Nanobody design against L antigen family member 3

The site on L antigen family member 3, from Apocrita, posed a problem of mixed chemistry. Its helices and an adjoining loop exposed leucine, valine and isoleucine among polar and charged groups, so a binder had to cover greasy surface without stranding groups that need water or a hydrogen-bond partner. All structures and binding changes here were computed, not measured.

Target sequence: MSTFSVNLSIPFPSKREAEIAYQVLIVDKEPSRGSITKKLTLDNNLLQILICGTEARKVRVALTSFFDNLILVTETMQLLGPPVPTYNYY

Starting nanobody: EVQLVESGGGLVQPGGSLTLSCAASGFTSESYTLAWYRQAPGKKRELVAFIIGESLTFYMDSVKGRFTISRDNAKNSVYLQMNSLRAEDTAVYYCAAEGYHNGNMSWGQGTLVTVSS

The predicted pose of the binder on its target:
Amino acid sequence: MSTFSVNLSIPFPSKREAEIAYQVLIVDKEPSRGSITKKLTLDNNLLQILICGTEARKVRVALTSFFDNLILVTETMQLLGPPVPTYNYY
Amino acid sequence: EVQLVESGGGLVQPGGSLTLSCAASGFTSESYTLAWYRQAPGKKRELVAFIIGESLTFYMDSVKGRFTISRDNAKNSVYLQMNSLRAEDTAVYYCAAEGYHNGNMSWGQGTLVTVSS
């Protein structure tokens, strides 16, 4: 039985932003009945995700869903954050 | 033009519960981000919780486990269920929404929550 895996490490500009993203994204409403294992971990300003499964198609769908949600969270943090210094990613 | 009207505030004893509601009008499309803020007398307005889309939620540490944000798209409404209320939760609570096209937050006028014996 073949396993397919994707492992990503996503750096954020600050530990706090990574923590917020982690808190939002760990609350996963996807059913547990799939053949997908998803592990989200936080290391300082790095958000790390491992997605594993026995069907490549399902791993791809899970990865796409993760990116869609990640984009929404990062856009929200730019709009809803407390008064903060200018965002200086570059 | 987006208009937001909060309701459900009032006086409650410590340990009690309240449900705040926010009715949105004037939206031409779904808002993807709805939020609750609060401002206690003499304090800065602070973010309490937000919900993105249907299920992505965030809570400030002091309310996590006690407050629940939810939305009902059929009624264009967002709710904040507040349980195990404490005196420090006393504040004017504001609903806020981000419109799809303008990227700016719209604000309601607030509803007062008082937690007192």
């Amino acid at each position: 039985m073949s396993t397919f895996s994707v492992n990503l490490s996503i750096p954020f500009p600050s530990k706090r932003e990574a923590e917020i993203a982690y808190q939002v994204l760990i609350v996963d409403k996807e059913p547990s009945r799939g053949s997908i294992t998803k592990k989200l971990t936080l290391d300082n300003n790095l958000l790390q995700i491992l997605i594993c499964g026995t069907e490549a198609r399902k791993v791809r769908v899970a990865l796409t869903s993760f990116f869609d949600n990640l984009i929404l969270v990062t856009e929200t943090m730019q709009l809803l954050g407390p008064p903060v210094p200018t965002y200086n990613y570059y | 033009e987006v208009q937001l009207v909060e309701s459900g505030g009032g006086l409650v004893q410590p340990g009690g519960s309240l449900t705040l509601s926010c009715a949105a009008s004037g939206f031409t499309s779904e808002s993807y981000t709805l939020a609750w803020y609060r401002q206690a007398p003499g304090k800065k307005r602070e973010l309490v919780a937000f919900i993105i889309g249907e299920s992505l939620t965030f809570y400030m540490d002091s309310v996590k486990g006690r407050f629940t944000i939810s939305r009902d798209n059929a009624k264009n409404s967002v709710y904040l269920q507040m349980n195990s209320l404490r005196a420090e939760d006393t504040a004017v609570y504001y609903c806020a929404a981000e419109g799809y096209h303008n990227g700016n937050m719209s604000w309601g006028q607030g509803t007062l929550v008082t937690v007192s014996s």

Numbering is sequential along each chain and follows no antibody scheme. At the start, binder Phe50, Ile52, Leu56 and Phe58 in CDR2 covered a helical surface that included target Ile20, Val24, Leu72 and Val73. Binder Thr33 hydrogen-bonded to target Thr76, and binder Tyr37 to the backbone of target Leu80. This nanobody was the first working design, meaning the best so far, on which each new design was built and against which it was judged.

1. Glycine 53 to threonine in CDR2, with tyrosine 100 to arginine and methionine 105 to valine in CDR3, sent computed binding up. Tyr100 had made no steady contact, whereas Arg100 lay against target Leu72 and formed a salt bridge with Glu75, a pairing suited to its hydrocarbon stem and charged tip. Thr53 grazed target Leu72, and position 105 traded packing on target Leu80 for a light touch on Leu79. The pose shifted, and binder Leu56 also reached Leu72. No single mutation could be credited, and all three entered the working design.

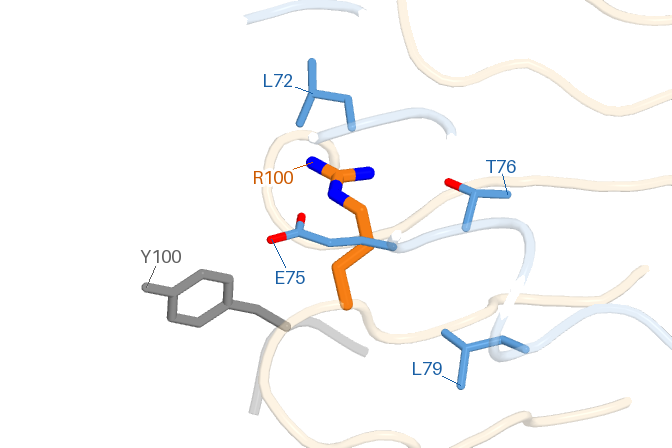
Tyrosine 100 (gray, old binder laid onto the new pose) to arginine (orange), with target Leu72, Glu75, Thr76 and Leu79 (blue). In every panel, a dashed line is a polar contact in that particular model; the text counts only contacts that most of the models share.

2. Threonine 33 to aspartate in CDR1 drove computed binding far down. Thr33 had both hydrogen-bonded to and packed against target Thr76, and the variant could not be placed reliably. Aspartate lacks threonine's hydroxyl donor and methyl group, and its charge was probably costly to bury.

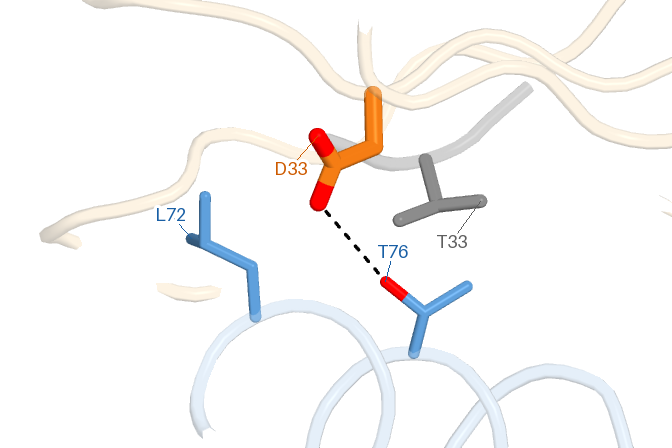
Threonine 33 to aspartate, with target Leu72 and Thr76.

3. With valine 105 to alanine, computed binding went down. Valine had brushed target Leu79, while alanine held no steady contact, suggesting that even this marginal nonpolar cover was useful.

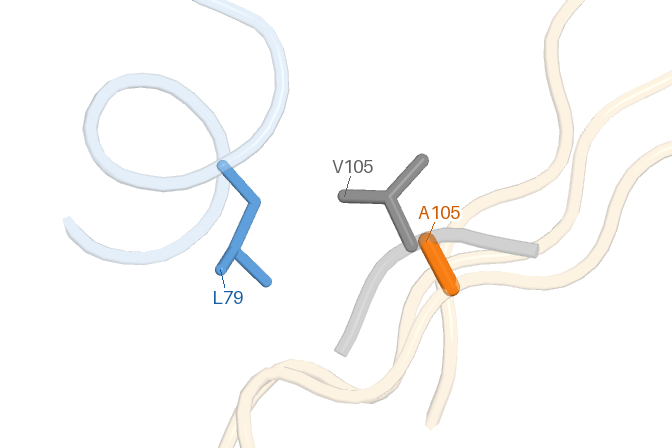
Valine 105 to alanine, beside target Leu79.

4. Arginine 100 to lysine brought computed binding down. Lysine kept the positive charge but only skimmed target Glu75, losing the salt bridge and the packing on Leu72. Arginine's longer reach and broad, flat tip probably fitted this surface better.

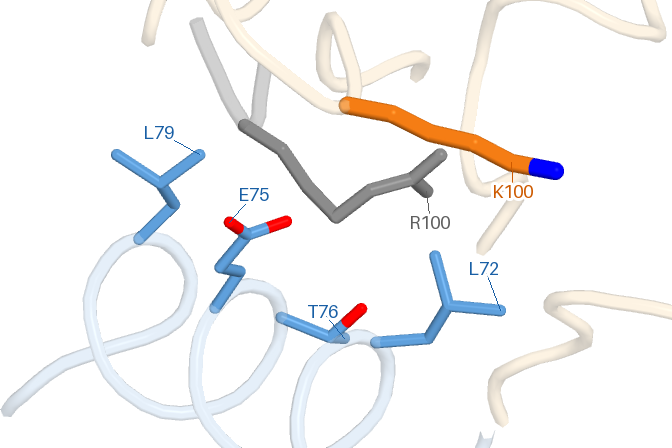
Arginine 100 to lysine, with target Leu72, Glu75, Thr76 and Leu79.

5. After phenylalanine 58 to leucine in CDR2, computed binding went down sharply. The ring had rested on target Ile20, Gln23 and Val24, and the variant had no dependable pose. Leucine is also hydrophobic, so its branched shape may have been the difficulty, although no contacts were available to show this.

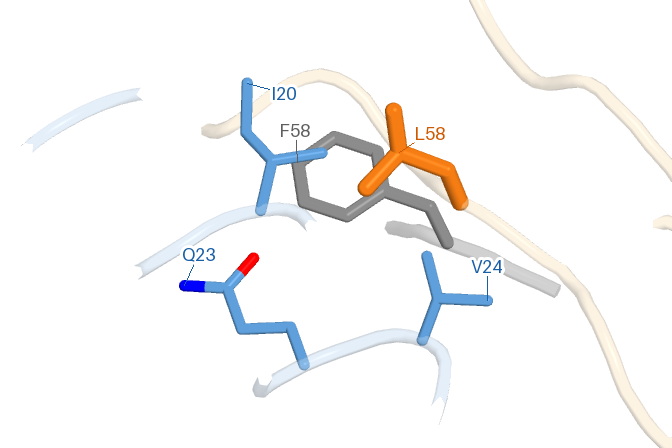
Phenylalanine 58 to leucine, with target Ile20, Gln23 and Val24.

6. Leucine 56 to valine, phenylalanine 58 to aspartate and valine 105 to methionine together took computed binding far down. Leu56 had covered target Val24, Asn69 and Leu72, next to the patch under binder Phe58, and no convincing pose remained. Shortening one hydrophobic side chain and charging another plausibly disrupted CDR2 packing, but their effects could not be separated from each other or from the restored methionine.

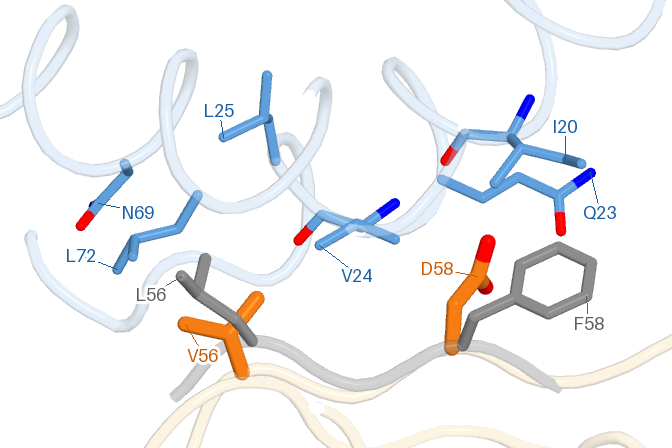
Leucine 56 to valine and phenylalanine 58 to aspartate, laid onto the earlier pose, with target Ile20, Gln23, Val24, Leu25, Asn69 and Leu72.

7. Glutamate 98 to alanine in CDR3 sent computed binding up by a large margin. Glutamate had contacted target Leu79, while alanine sat against both Leu79 and Leu80. As the pose shifted, binder Arg100 gained target Leu79 and binder Leu47 lost target Leu80. The likely benefit was a methyl group beside the leucines in place of a carboxylate that prefers water. Ala98 joined the working design.

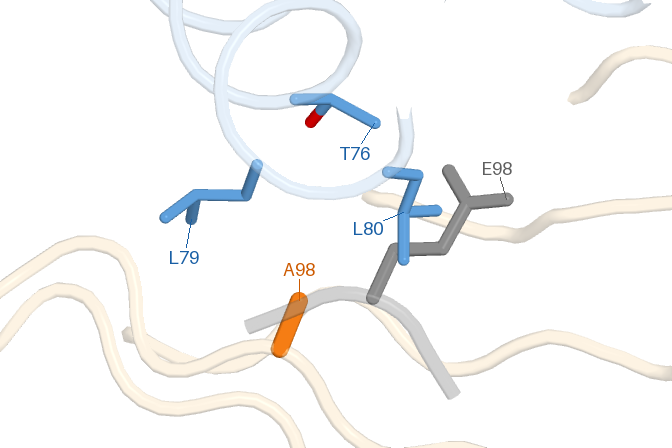
Glutamate 98 to alanine, with target Thr76, Leu79 and Leu80.

8. Histidine 101 to arginine in CDR3 left computed binding essentially unchanged. Neither side chain engaged the target steadily, so the new charge apparently had no partner. The working design kept histidine.

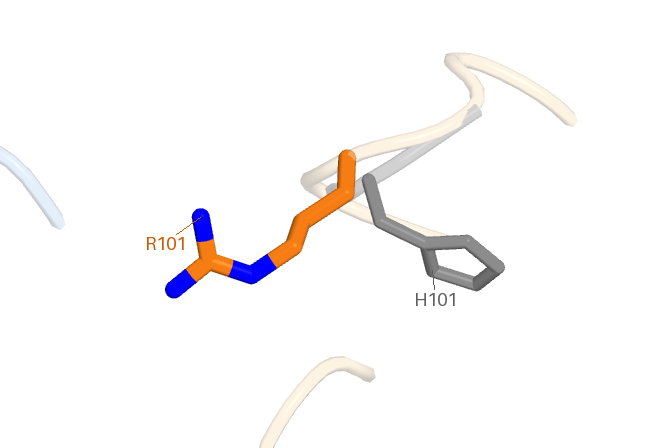
Histidine 101 to arginine, with no target residue close enough to draw.

9. With alanine 98 to aspartate, computed binding went steeply down. Aspartate kept contact with target Leu79 but lost Leu80, and binder Arg100 lost target Leu72 and Glu75, including the salt bridge. Both acidic residues had now fared much worse than alanine, suggesting that negative charge suited this leucine patch poorly at either length.

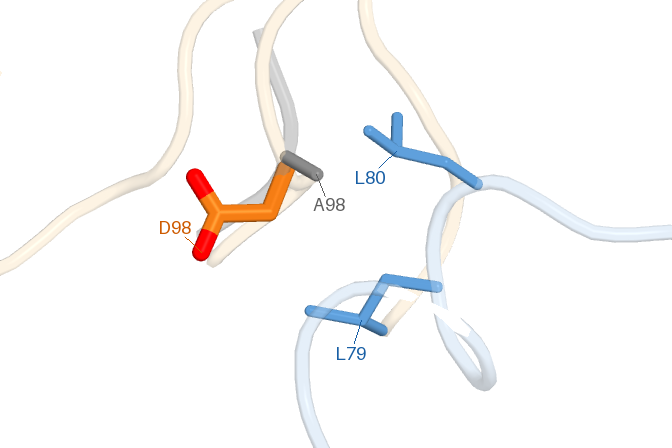
Alanine 98 to aspartate, with target Leu79 and Leu80.

10. Leucine 56 to threonine in CDR2 pushed computed binding far down. Leucine had spanned target Val24, Asn69 and Leu72, and the variant found no reliable placement. The shorter, more polar threonine probably could not bridge that largely nonpolar surface.

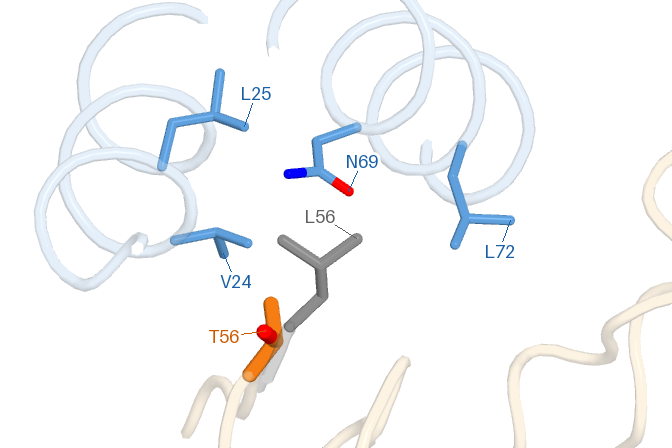
Leucine 56 to threonine, with target Val24, Leu25, Asn69 and Leu72.

11. On changing phenylalanine 58 to alanine, computed binding went up. The ring had contacted target Ile20, Gln23, Val24 and Pro83, and alanine kept only Ile20. In the binder's framework, however, Tyr37 and Leu47 gained packing on target Leu80, and Glu46 on target Val84. Binder Leu56 lost target Leu72, and Arg100 lost its salt bridge to target Glu75 and its contact with Leu79. A small side chain may have let the framework settle closer, whereas leucine had offered neither that room nor the ring's broad surface. Ala58 was carried into the working design.

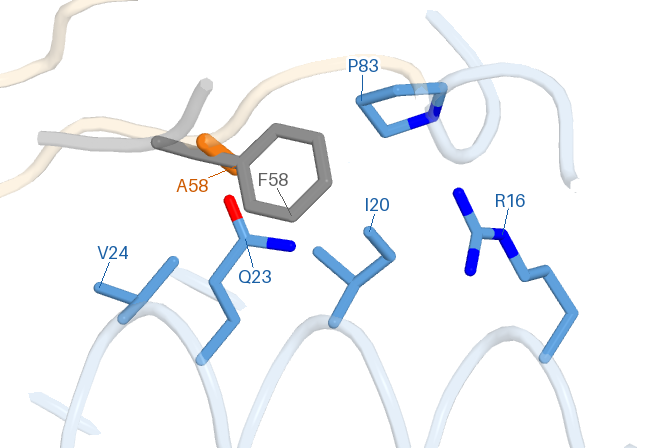
Phenylalanine 58 to alanine, with target Arg16, Ile20, Gln23, Val24 and Pro83.

12. Threonine 57 to proline in CDR2 sent computed binding sharply down. Both residues only grazed target Gln23 and Val24. Elsewhere, binder Ala35 and Phe50 gained target Leu80 and binder Met60 gained target Ile20, while binder Glu46 and Leu47 lost packing on target Val84, Leu80 and Pro82. Proline restricts the backbone and removes its amide hydrogen, which may have distorted how the neighbouring residues were presented.

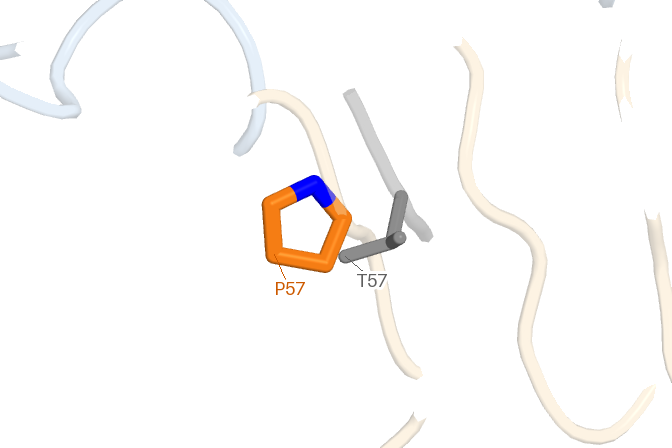
Threonine 57 to proline, with no target residue near enough to show.

13. Combining threonine 33 to valine, phenylalanine 50 to aspartate and glycine 99 to serine drove computed binding far down. Val33 still packed against target Thr76 but could not hydrogen-bond to it. Phe50 had covered target Ile20, Val24, Thr76 and Pro83, whereas Asp50 met only Leu80. Ser99, like glycine, brushed target Leu79. Binder Ala58 gained target Pro83, but binder Leu47, Tyr59 and Val105 lost contacts. Replacing a central ring with a charge was a plausible cause, though no mutation was isolated.

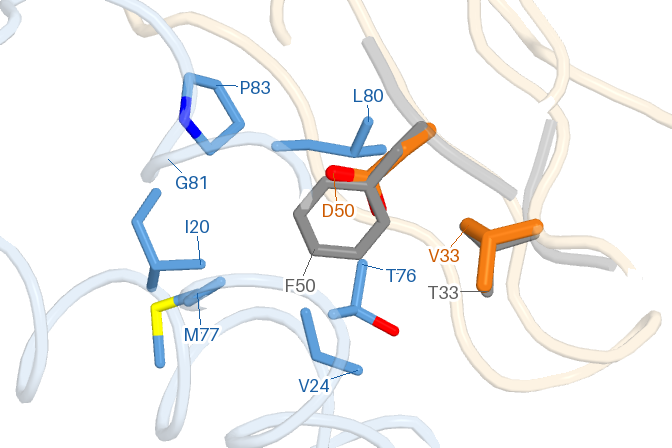
Phenylalanine 50 to aspartate and threonine 33 to valine, with target residues including Ile20, Val24, Thr76, Leu80 and Pro83.

14. After alanine 58 to glycine, computed binding went down heavily. Packing on target Ile20 gave way to a faint touch on Val24. Although binder Phe50 gained target Leu80, binder Leu47 lost target Pro82 and its backbone hydrogen bond with Val84, and binder Tyr59 lost its bond to target Gln23. Alanine's methyl group probably both filled space and steadied the backbone.

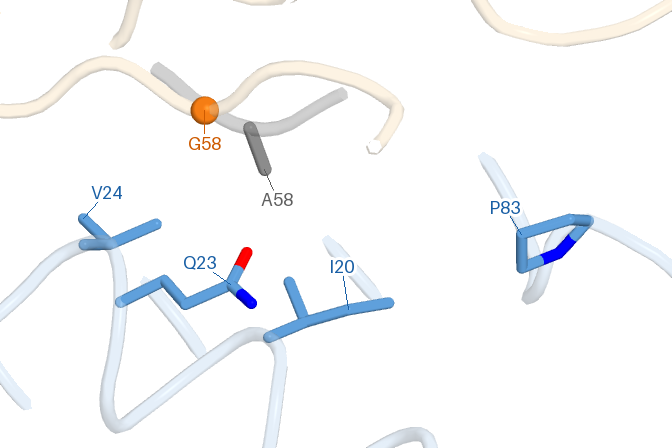
Alanine 58 to glycine, with target Ile20, Gln23, Val24 and Pro83.

15. Tyrosine 59 to tryptophan in CDR2 took computed binding far down. Tryptophan kept the backbone hydrogen bond to target Gln23 and added packing there, while binder Lys64 lost Gln23 and binder Lys44 gained target Tyr89. These contacts did not explain so large a drop.

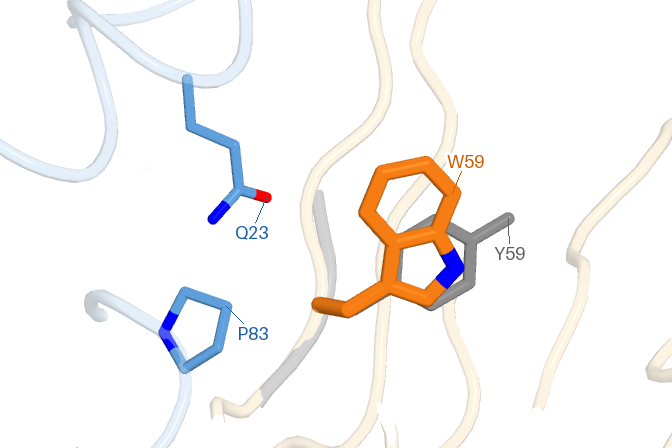
Tyrosine 59 to tryptophan, with target Gln23 and Pro83.

16. With threonine 57 to valine, computed binding stayed about level. The two similarly shaped residues made the same glancing contact with target Gln23 and Val24, so the hydroxyl seemed dispensable. The working design kept threonine.

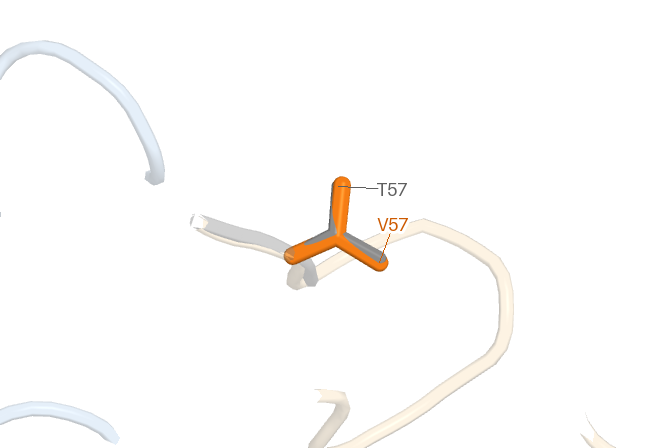
Threonine 57 to valine, with no target residue within drawing range.

The best overall was design 11, which carried Thr53, Ala58, Ala98, Arg100 and Val105. Its computed binding was far above that of the start, and its interface was confidently predicted.

Final nanobody: EVQLVESGGGLVQPGGSLTLSCAASGFTSESYTLAWYRQAPGKKRELVAFIITESLTAYMDSVKGRFTISRDNAKNSVYLQMNSLRAEDTAVYYCAAAGRHNGNVSWGQGTLVTVSS

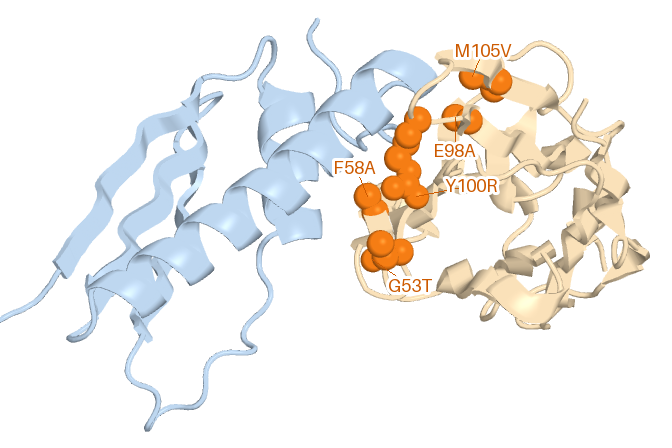
The whole final complex, with the target pale blue, the binder pale orange and the side chains that differ from the start as orange spheres.

The predictions favored a hydrophobic CDR2, with binder Phe50, Ile52 and Leu56 over target Ile20, Val24, Leu72 and Val73, and a threonine at binder position 33 to hydrogen-bond with target Thr76. They preferred alanine at 58 and 98, arginine over lysine at 100, and valine over alanine at 105. The framework, although never mutated, also carried the modelled interface: binder Tyr37, Glu46, Leu47, Met60 and Asp61 held the target stretch from Leu80 to Thr86, and Asp61 formed a salt bridge with target Arg16. The predictions disfavored acidic residues at binder positions 33 and 98, threonine at 56, proline at 57, leucine or glycine at 58, and tryptophan at 59. Aspartate at 50 or 58 also looked best avoided, though each was tried only alongside other mutations.